Side-chain replacements in a nanobody designed against BtrW

The target was the serine/threonine-protein kinase BtrW from Polaromonas vacuolata: MAAKQKSLFAYQLLSQLVNIDALRSAFSHWCESVAIPGNVIADLVLVLDELVTNIVEHAYQGNANGCIELIARVEHCCVILTLRDYAFAFNPCEVAAANIEESVETRSIGGLGLYFVREKTNSMSYQRVSVGEHQANQLEIRKCWAADAPLTA

The starting nanobody, numbered sequentially along its chain, was: EVQLLESGGGLVQAGDSLRLSCAASGRTSGIVLMGWFRQAPGKEREFVAAILLILDSTYYADSVKGRFTISRDNAKNTVYLQMNSLKPEDTAIYYCAAGNVFVEDYAGDPSEYAYWGQGTQVTVSS

Modelled complex:
């Protein structure tokens, strides 16, 4: 069954790895409430873990008071995640490209996760945006699933 | 911790306008949602309006649509409720509330809000 359209989820956290557990729990509950398929939820949770870890470690680099914002929505049979942070300009897509040449076992912590994100999502794009008087890194990812035929649930 | 302070309540005549303010202080960095609820004597607390701070999206109870407007001032961590065309049935204690999580279908559910103000009385006489 297709997930409920126009249902929004939003969450804000400080740039500390300990905060990821609460985000994961809230996000998973939202995913279930809008009927996102279980295998998609599992992939999205892992993707979210890797993306937030990347922001904490590479964008904020020890600043534990940085703001990270997540917006998620469902459009048809896709989940769109938008992650925003207010650190210096940092494009994780460039980091992921730099780590493609390494084997999975030898990649740095951040690089391995971004390779995985690209494998589990349909698209990932970055832009530097203005939010009020601030500049922000904004990462948008899209994960889609096929609408299931009846009885395949 | 987050502290919410409402102001602007009072006694007015039917048809008048009134503007409520809610100032948030403390550890506000995790707040994505702010809203207003009201409670008349002997009744359950009911949703009035909410604003999703990340997108400035607004949500209203049917009973106040077209009469009330929620807005905010980012520089002051303050949310406003402009109440126009007030009616005696709008008489209630108005509570400011804030949440760390936004789920659109549940913006009117008090359980989605972690922080609450002490309330400000609005009384509308005939």
């Amino acid at each position: 069954m297709a997930a409920k359209q126009k249902s929004l989820f939003a969450y804000q956290l400080l740039s500390q790895l300990v905060n990821i557990d609460a985000l994961r729990s809230a996000f998973s509950h939202w995913c279930e409430s809008v009927a996102i398929p279980g295998n998609v939820i599992a992939d999205l949770v892992l993707v979210l873990d890797e993306l937030v870890t990347n922001i904490v470690e590479h964008a904020y680099q020890g600043n534990a008071n940085g703001c990270i914002e997540l917006i998620a929505r469902v459009e048809h049979c896709c989940v769109i995640l938008t992650l925003r942070d207010y650190a210096f300009a940092f494009n994780p897509c460039e980091v992921a490209a730099a780590n493609i040449e390494e084997s999975v076992e030898t990649r740095s912590i951040g690089g391995l996760g971004l390779y995985f994100v690209r494998e589990k999502t349909n698209s990932m794009s970055y832009q530097r945006v203005s939010v009020g008087e601030h500049q922000a890194n904004q990462l948008e990812i899209r994960k889609c699933w096929a609408a299931d035929a009846p009885l395949t649930a | 911790e987050v502290q919410l302070l409402e102001s602007g309540g009072g006694l007015v005549q039917a048809g008048d306008s009134l503007r409520l303010s809610c100032a948030a202080s403390g550890r506000t960095s995790g707040i994505v949602l702010m809203g207003w609820f009201r409670q008349a004597p002997g009744k359950e607390r009911e949703f009035v309006a909410a604003i999703l701070l990340i997108l400035d999206s607004t949500y209203y109870a049917d009973s106040v649509k077209g009469r009330f407007t929620i807005s905010r001032d980012n520089a002051k961590n303050t949310v406003y409720l402009q109440m126009n065309s007030l009616k005696p049935e709008d008489t209630a204690i108005y509570y400011c509330a804030a949440g760390n999580v936004f789920v659109e279908d549940y913006a009117g559910d008090p359980s989605e809000y972690a922080y609450w103000g002490q309330g400000t009385q609005v009384t509308v006489s005939s």

All structures and binding effects here were computed, and would need experiments to confirm them.

The first mutant, Y59W in CDR2, was a much poorer predicted binder than the starting design. Tyr59 had made no consistent contact with the target, and with tryptophan there the nanobody could not be placed reliably. No lost contact of the tyrosine explained the result.

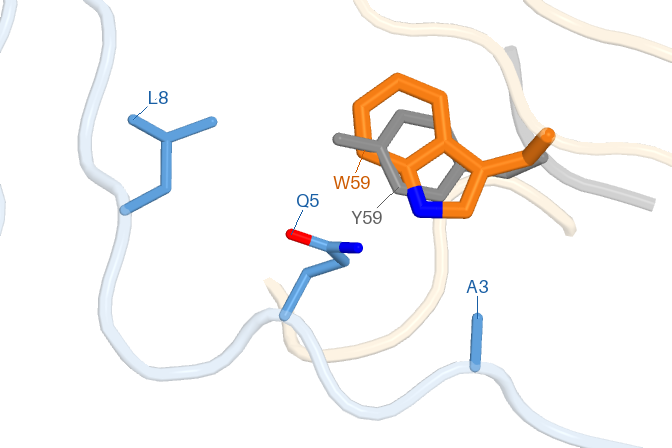
Y59W is shown with the old side chain in gray, the new one in orange, and target residues Ala3, Gln5 and Leu8 in blue. Throughout, dashed lines are the polar contacts of just the one model drawn; the text goes by what most predictions agree on, which may be fewer bonds.

L52I, also in CDR2, was predicted to destabilize the starting complex severely. Leu52 had only grazed the target's Ala10, yet its isomer left the binding mode uncertain. Isoleucine branches right next to the backbone, and this position may have had little room for that shape.

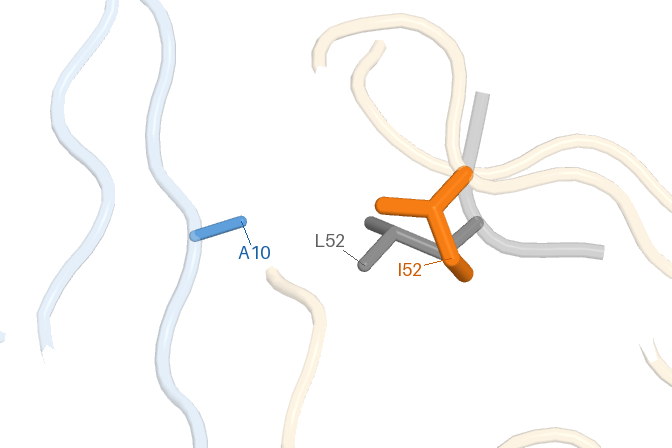
L52I is shown beside Ala10 of the target.

Pairing V32I in CDR1 with L52I gave a far poorer predicted binder than the start. Val32 had rested against the target's Tyr11 and Gln12, whereas the double mutant had no dependable docked position. Since L52I alone had been so damaging, the effect of V32I could not be judged.

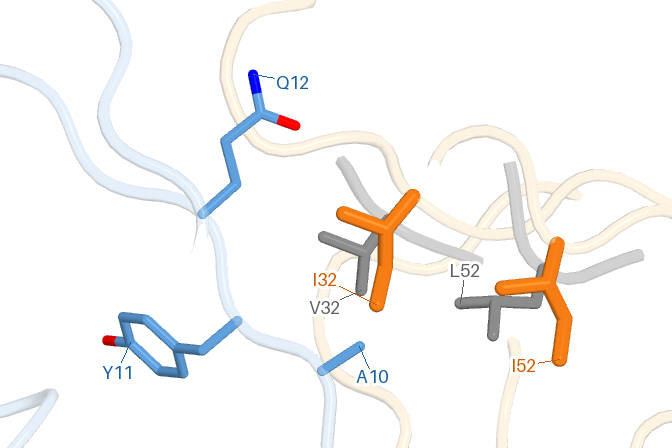
V32I and L52I appear with target residues Ala10, Tyr11 and Gln12.

In CDR3, the charge reversal E104K was predicted to destabilize the complex. Glu104 had lain against the target's Leu8 and hydrogen-bonded to its backbone, partly through main-chain pairing. Lys104 scarcely reached Leu8, and the nanobody's Phe102 also lost its packing on the target's Ala10. The replacement seemed to have loosened the loop's seating along this target strand.

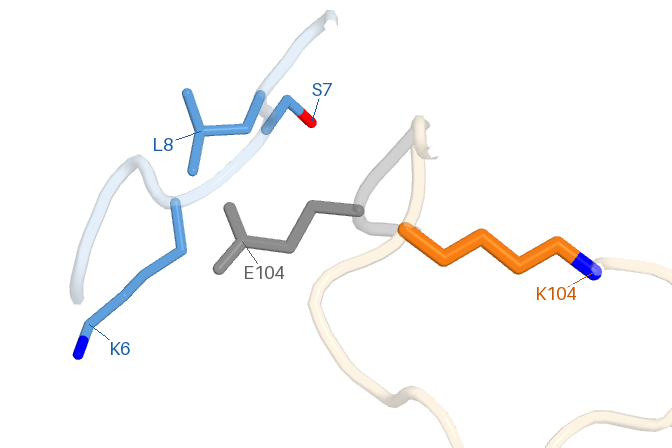
E104K is drawn with the target's Lys6, Ser7 and Leu8.

The CDR3 mutant F102L was a much poorer predicted binder. Phe102 had covered the target's Leu8 and Ala10 while making a main-chain hydrogen bond to Ala10, and with leucine no convincing complex emerged. Leucine offers the same backbone groups, so the broad aromatic ring was probably what had held this segment in place.

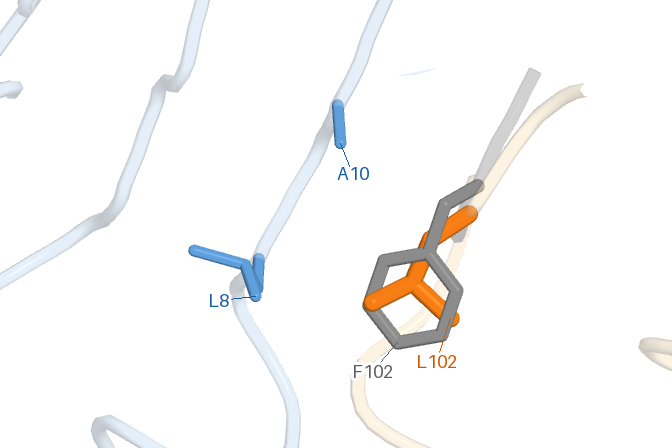
F102L is shown next to target residues Leu8 and Ala10.

Next door, V101L made a poorer predicted binder than the start. Both valine and leucine sat against the target's Phe9 and Tyr11, so the contacts did not account for the difference. The more compact valine may simply have fitted those aromatic residues better.

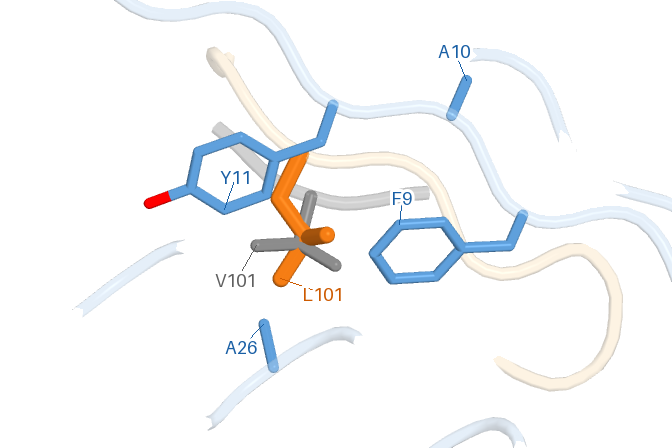
V101L appears among Phe9, Ala10, Tyr11 and Ala26 of the target.

Two CDR3 replacements together, A107P and E112R, were predicted to destabilize the complex, leaving the starting design as the current lead. Neither Ala107 nor Glu112 had touched the target steadily, and the mutant's placement was uncertain. Either proline's stiffness or the reversed charge could have altered the loop, but they were not tested separately.

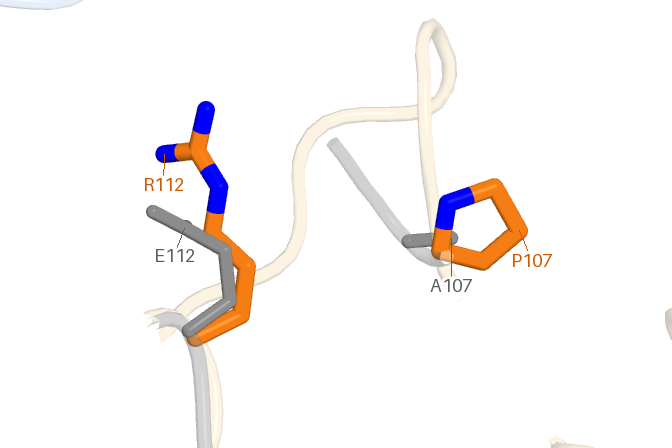
A107P and E112R are shown, with no target residue near enough to draw.

D105E in CDR3 gave a better predicted binder and became the current lead. Asp105 had formed a salt bridge with the target's Lys4, while Glu105 hydrogen-bonded to Ser7 instead. Over in CDR1, Ser29 gained packing against the target's Leu14. The extra methylene presumably let the same acidic group reach a partner on the strand that CDR3 already followed.

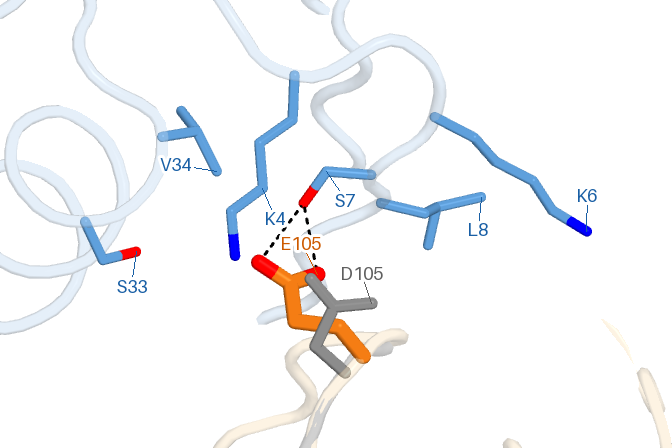
D105E is shown with target residues including Lys4, Ser7 and Leu8.

Added to that lead, L52M in CDR2 was predicted to stabilize the complex further and was carried forward with D105E. Leu52 by then packed against the target's Ala10, and methionine kept that contact while extending to Ile71. Set beside the earlier isoleucine result, this suggested that shape mattered more than hydrophobicity alone, with a long, flexible chain fitting where a beta-branched one had not.

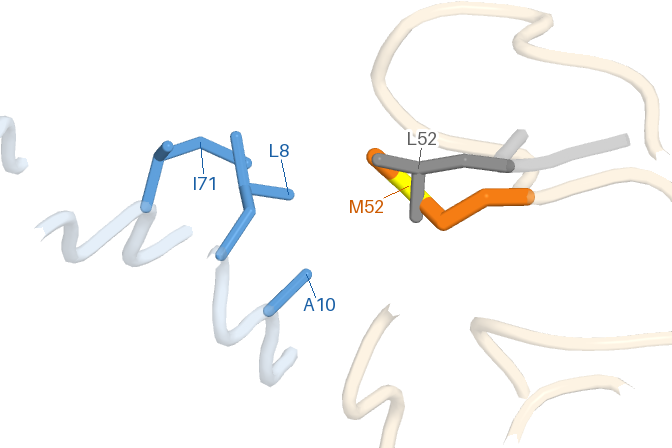
L52M is drawn with Leu8, Ala10 and Ile71 of the target.

The CDR1 replacement S29F left predicted binding essentially unchanged and was not kept. Ser29 had made a backbone hydrogen bond to the target's Gln12 and leaned on Leu14. Phenylalanine spread across Gln12, Leu13, Leu14 and Cys67, while the hydrogen bond passed to the nanobody's Gly30. The wider contact brought no net benefit, for reasons the contacts did not reveal.

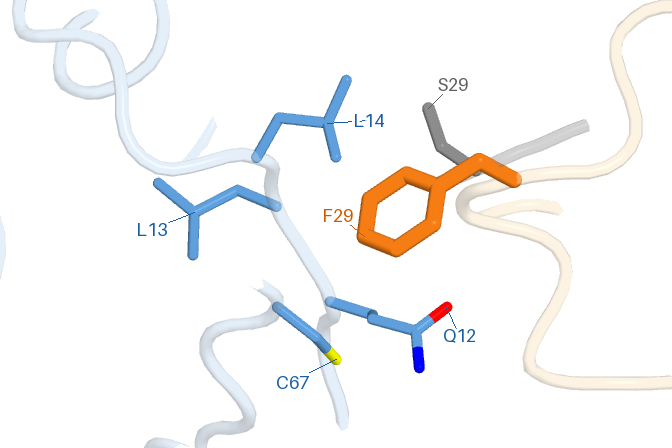
S29F appears with target residues Gln12, Leu13, Leu14 and Cys67.

One residue along, the G30Y mutant was neither a better nor a poorer predicted binder than the current lead, so glycine stayed. Gly30 had just brushed the target's Gln12, whereas tyrosine lay against Leu13 and Leu14. The new packing may have been offset by the loss of glycine's backbone freedom.

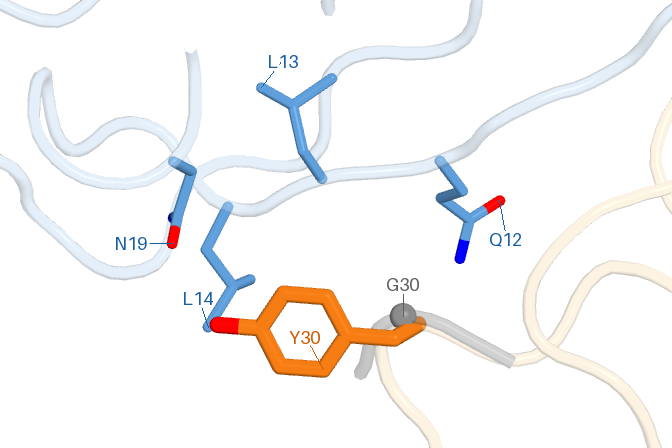
G30Y is shown with the target's Gln12, Leu13, Leu14 and Asn19.

Shortening a CDR2 side chain with L55V was predicted to destabilize the complex. Leu55 had packed against the target's Ile71, which valine could hardly reach. This hydrophobic contact apparently needed the length of leucine.

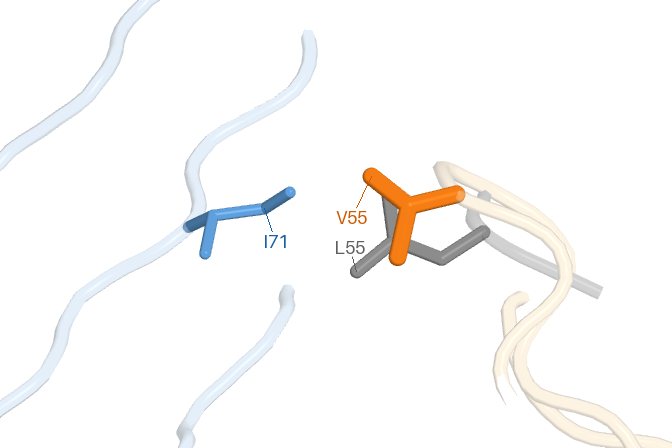
L55V is drawn beside Ile71 of the target.

G30L in CDR1 produced a poorer predicted binder than the current lead. Like tyrosine, leucine exchanged glycine's faint contact with the target's Gln12 for packing on Leu13 and Leu14, but this time the effects spread. The nanobody's Ser29, Val32 and Val101 lost their packing on the target's Leu14, Tyr11 and Phe9, respectively, although Val103 picked up Phe9. The branched side chain seemed to disturb its neighbours in a way the flat ring had not.

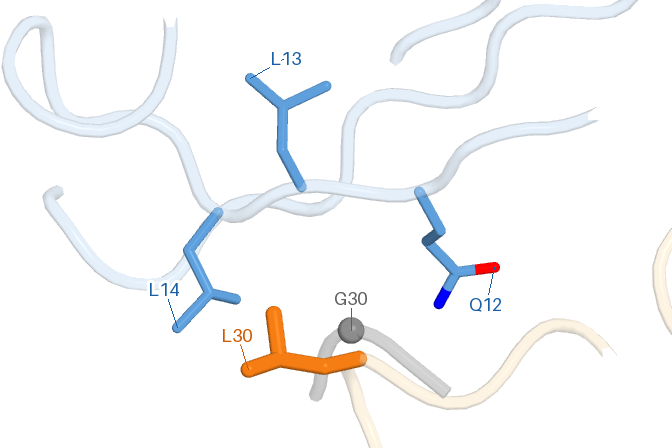
G30L appears alongside target residues Gln12, Leu13 and Leu14.

The mutant combining S29Q in CDR1 with L55T in CDR2 was a far poorer predicted binder. Gln29 preserved serine's backbone hydrogen bond to the target's Gln12 and its packing on Leu14, while Thr55 all but lost leucine's contact with Ile71. By analogy with L55V, the short, polar threonine was the likelier cause, though neither replacement was tried alone.

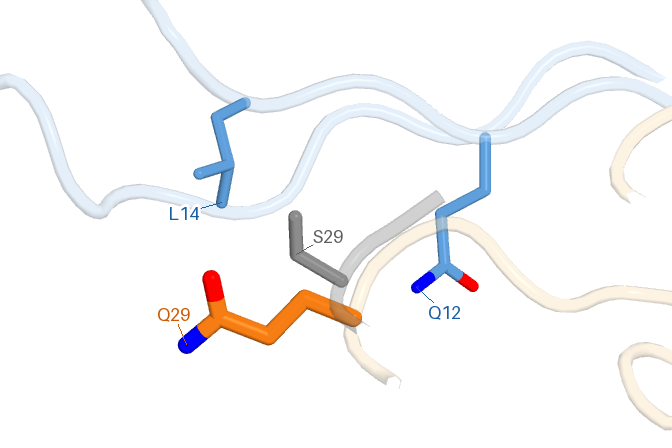
S29Q is shown with Gln12 and Leu14 of the target.

N100K and Y106L, made together in CDR3, were predicted to stabilize the complex, and both joined the current lead. Asn100 had lightly touched the target's Ala10 and Tyr11, and Lys100 only skimmed Tyr11. Neither tyrosine nor leucine at 106 had a lasting target contact. Meanwhile, the backbone hydrogen bond to the target's Gln12 moved from Ser29 to Gly30 in CDR1. These changes did not readily explain the gain, which might have come from loop conformation and could not be assigned to either replacement.

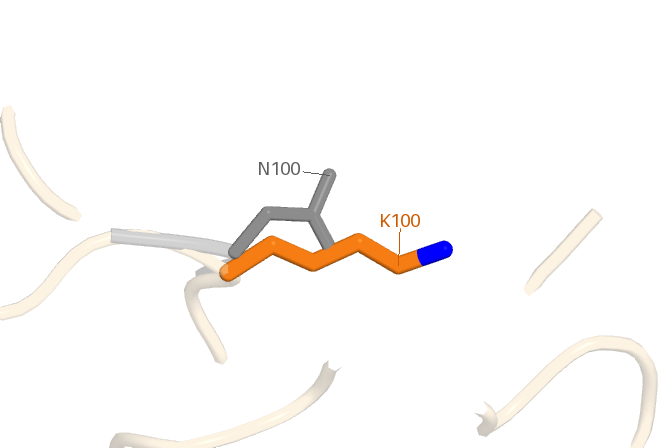
N100K is shown, with no target residue within drawing range.

The best design carried L52M, N100K, D105E and Y106L, and was a far better predicted binder than the start, with a confidently modelled interface: EVQLLESGGGLVQAGDSLRLSCAASGRTSGIVLMGWFRQAPGKEREFVAAIMLILDSTYYADSVKGRFTISRDNAKNTVYLQMNSLKPEDTAIYYCAAGKVFVEELAGDPSEYAYWGQGTQVTVSS

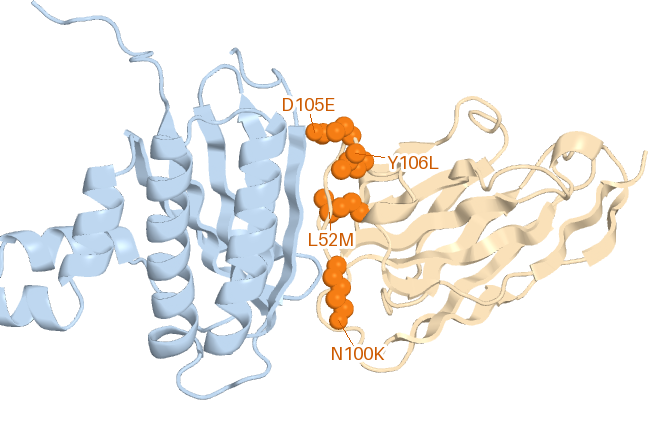
The whole final complex is shown with the target in pale blue, the nanobody in pale orange, and the side chains that differ from the start as orange spheres.

Overall, the predictions favored a CDR3 laid along the target strand from Ser7 to Gln12. The nanobody's Phe102 and Glu104 paired with the backbone of the target's Ala10 and Leu8, with an aromatic ring preferred at 102 and glutamate over lysine at 104. A compact Val101 met the target's Phe9, Tyr11 and Ala26, Val103 rested on its Trp30, and the longer acid at 105 reached its Ser7. Lys100 and Leu106 were favored as a pair despite little direct contact.

In CDR2, the predictions favored hydrophobic side chains with enough reach. Ile54 and Leu55 covered the target's Ile71, and a flexible Met52 sat on its Ala10, although the methionine's own Ile71 contact did not persist in the final model. In CDR1, small residues sufficed, with Ser29, Gly30 and Val32 engaging the target's Tyr11, Gln12 and Leu14, and extra bulk at 29 or 30 gained nothing. The predictions argued against isoleucine at 52, shorter side chains at 55, leucine at 30, 101 or 102, and, away from the direct contacts, tryptophan at 59 or the pairing of Pro107 with Arg112.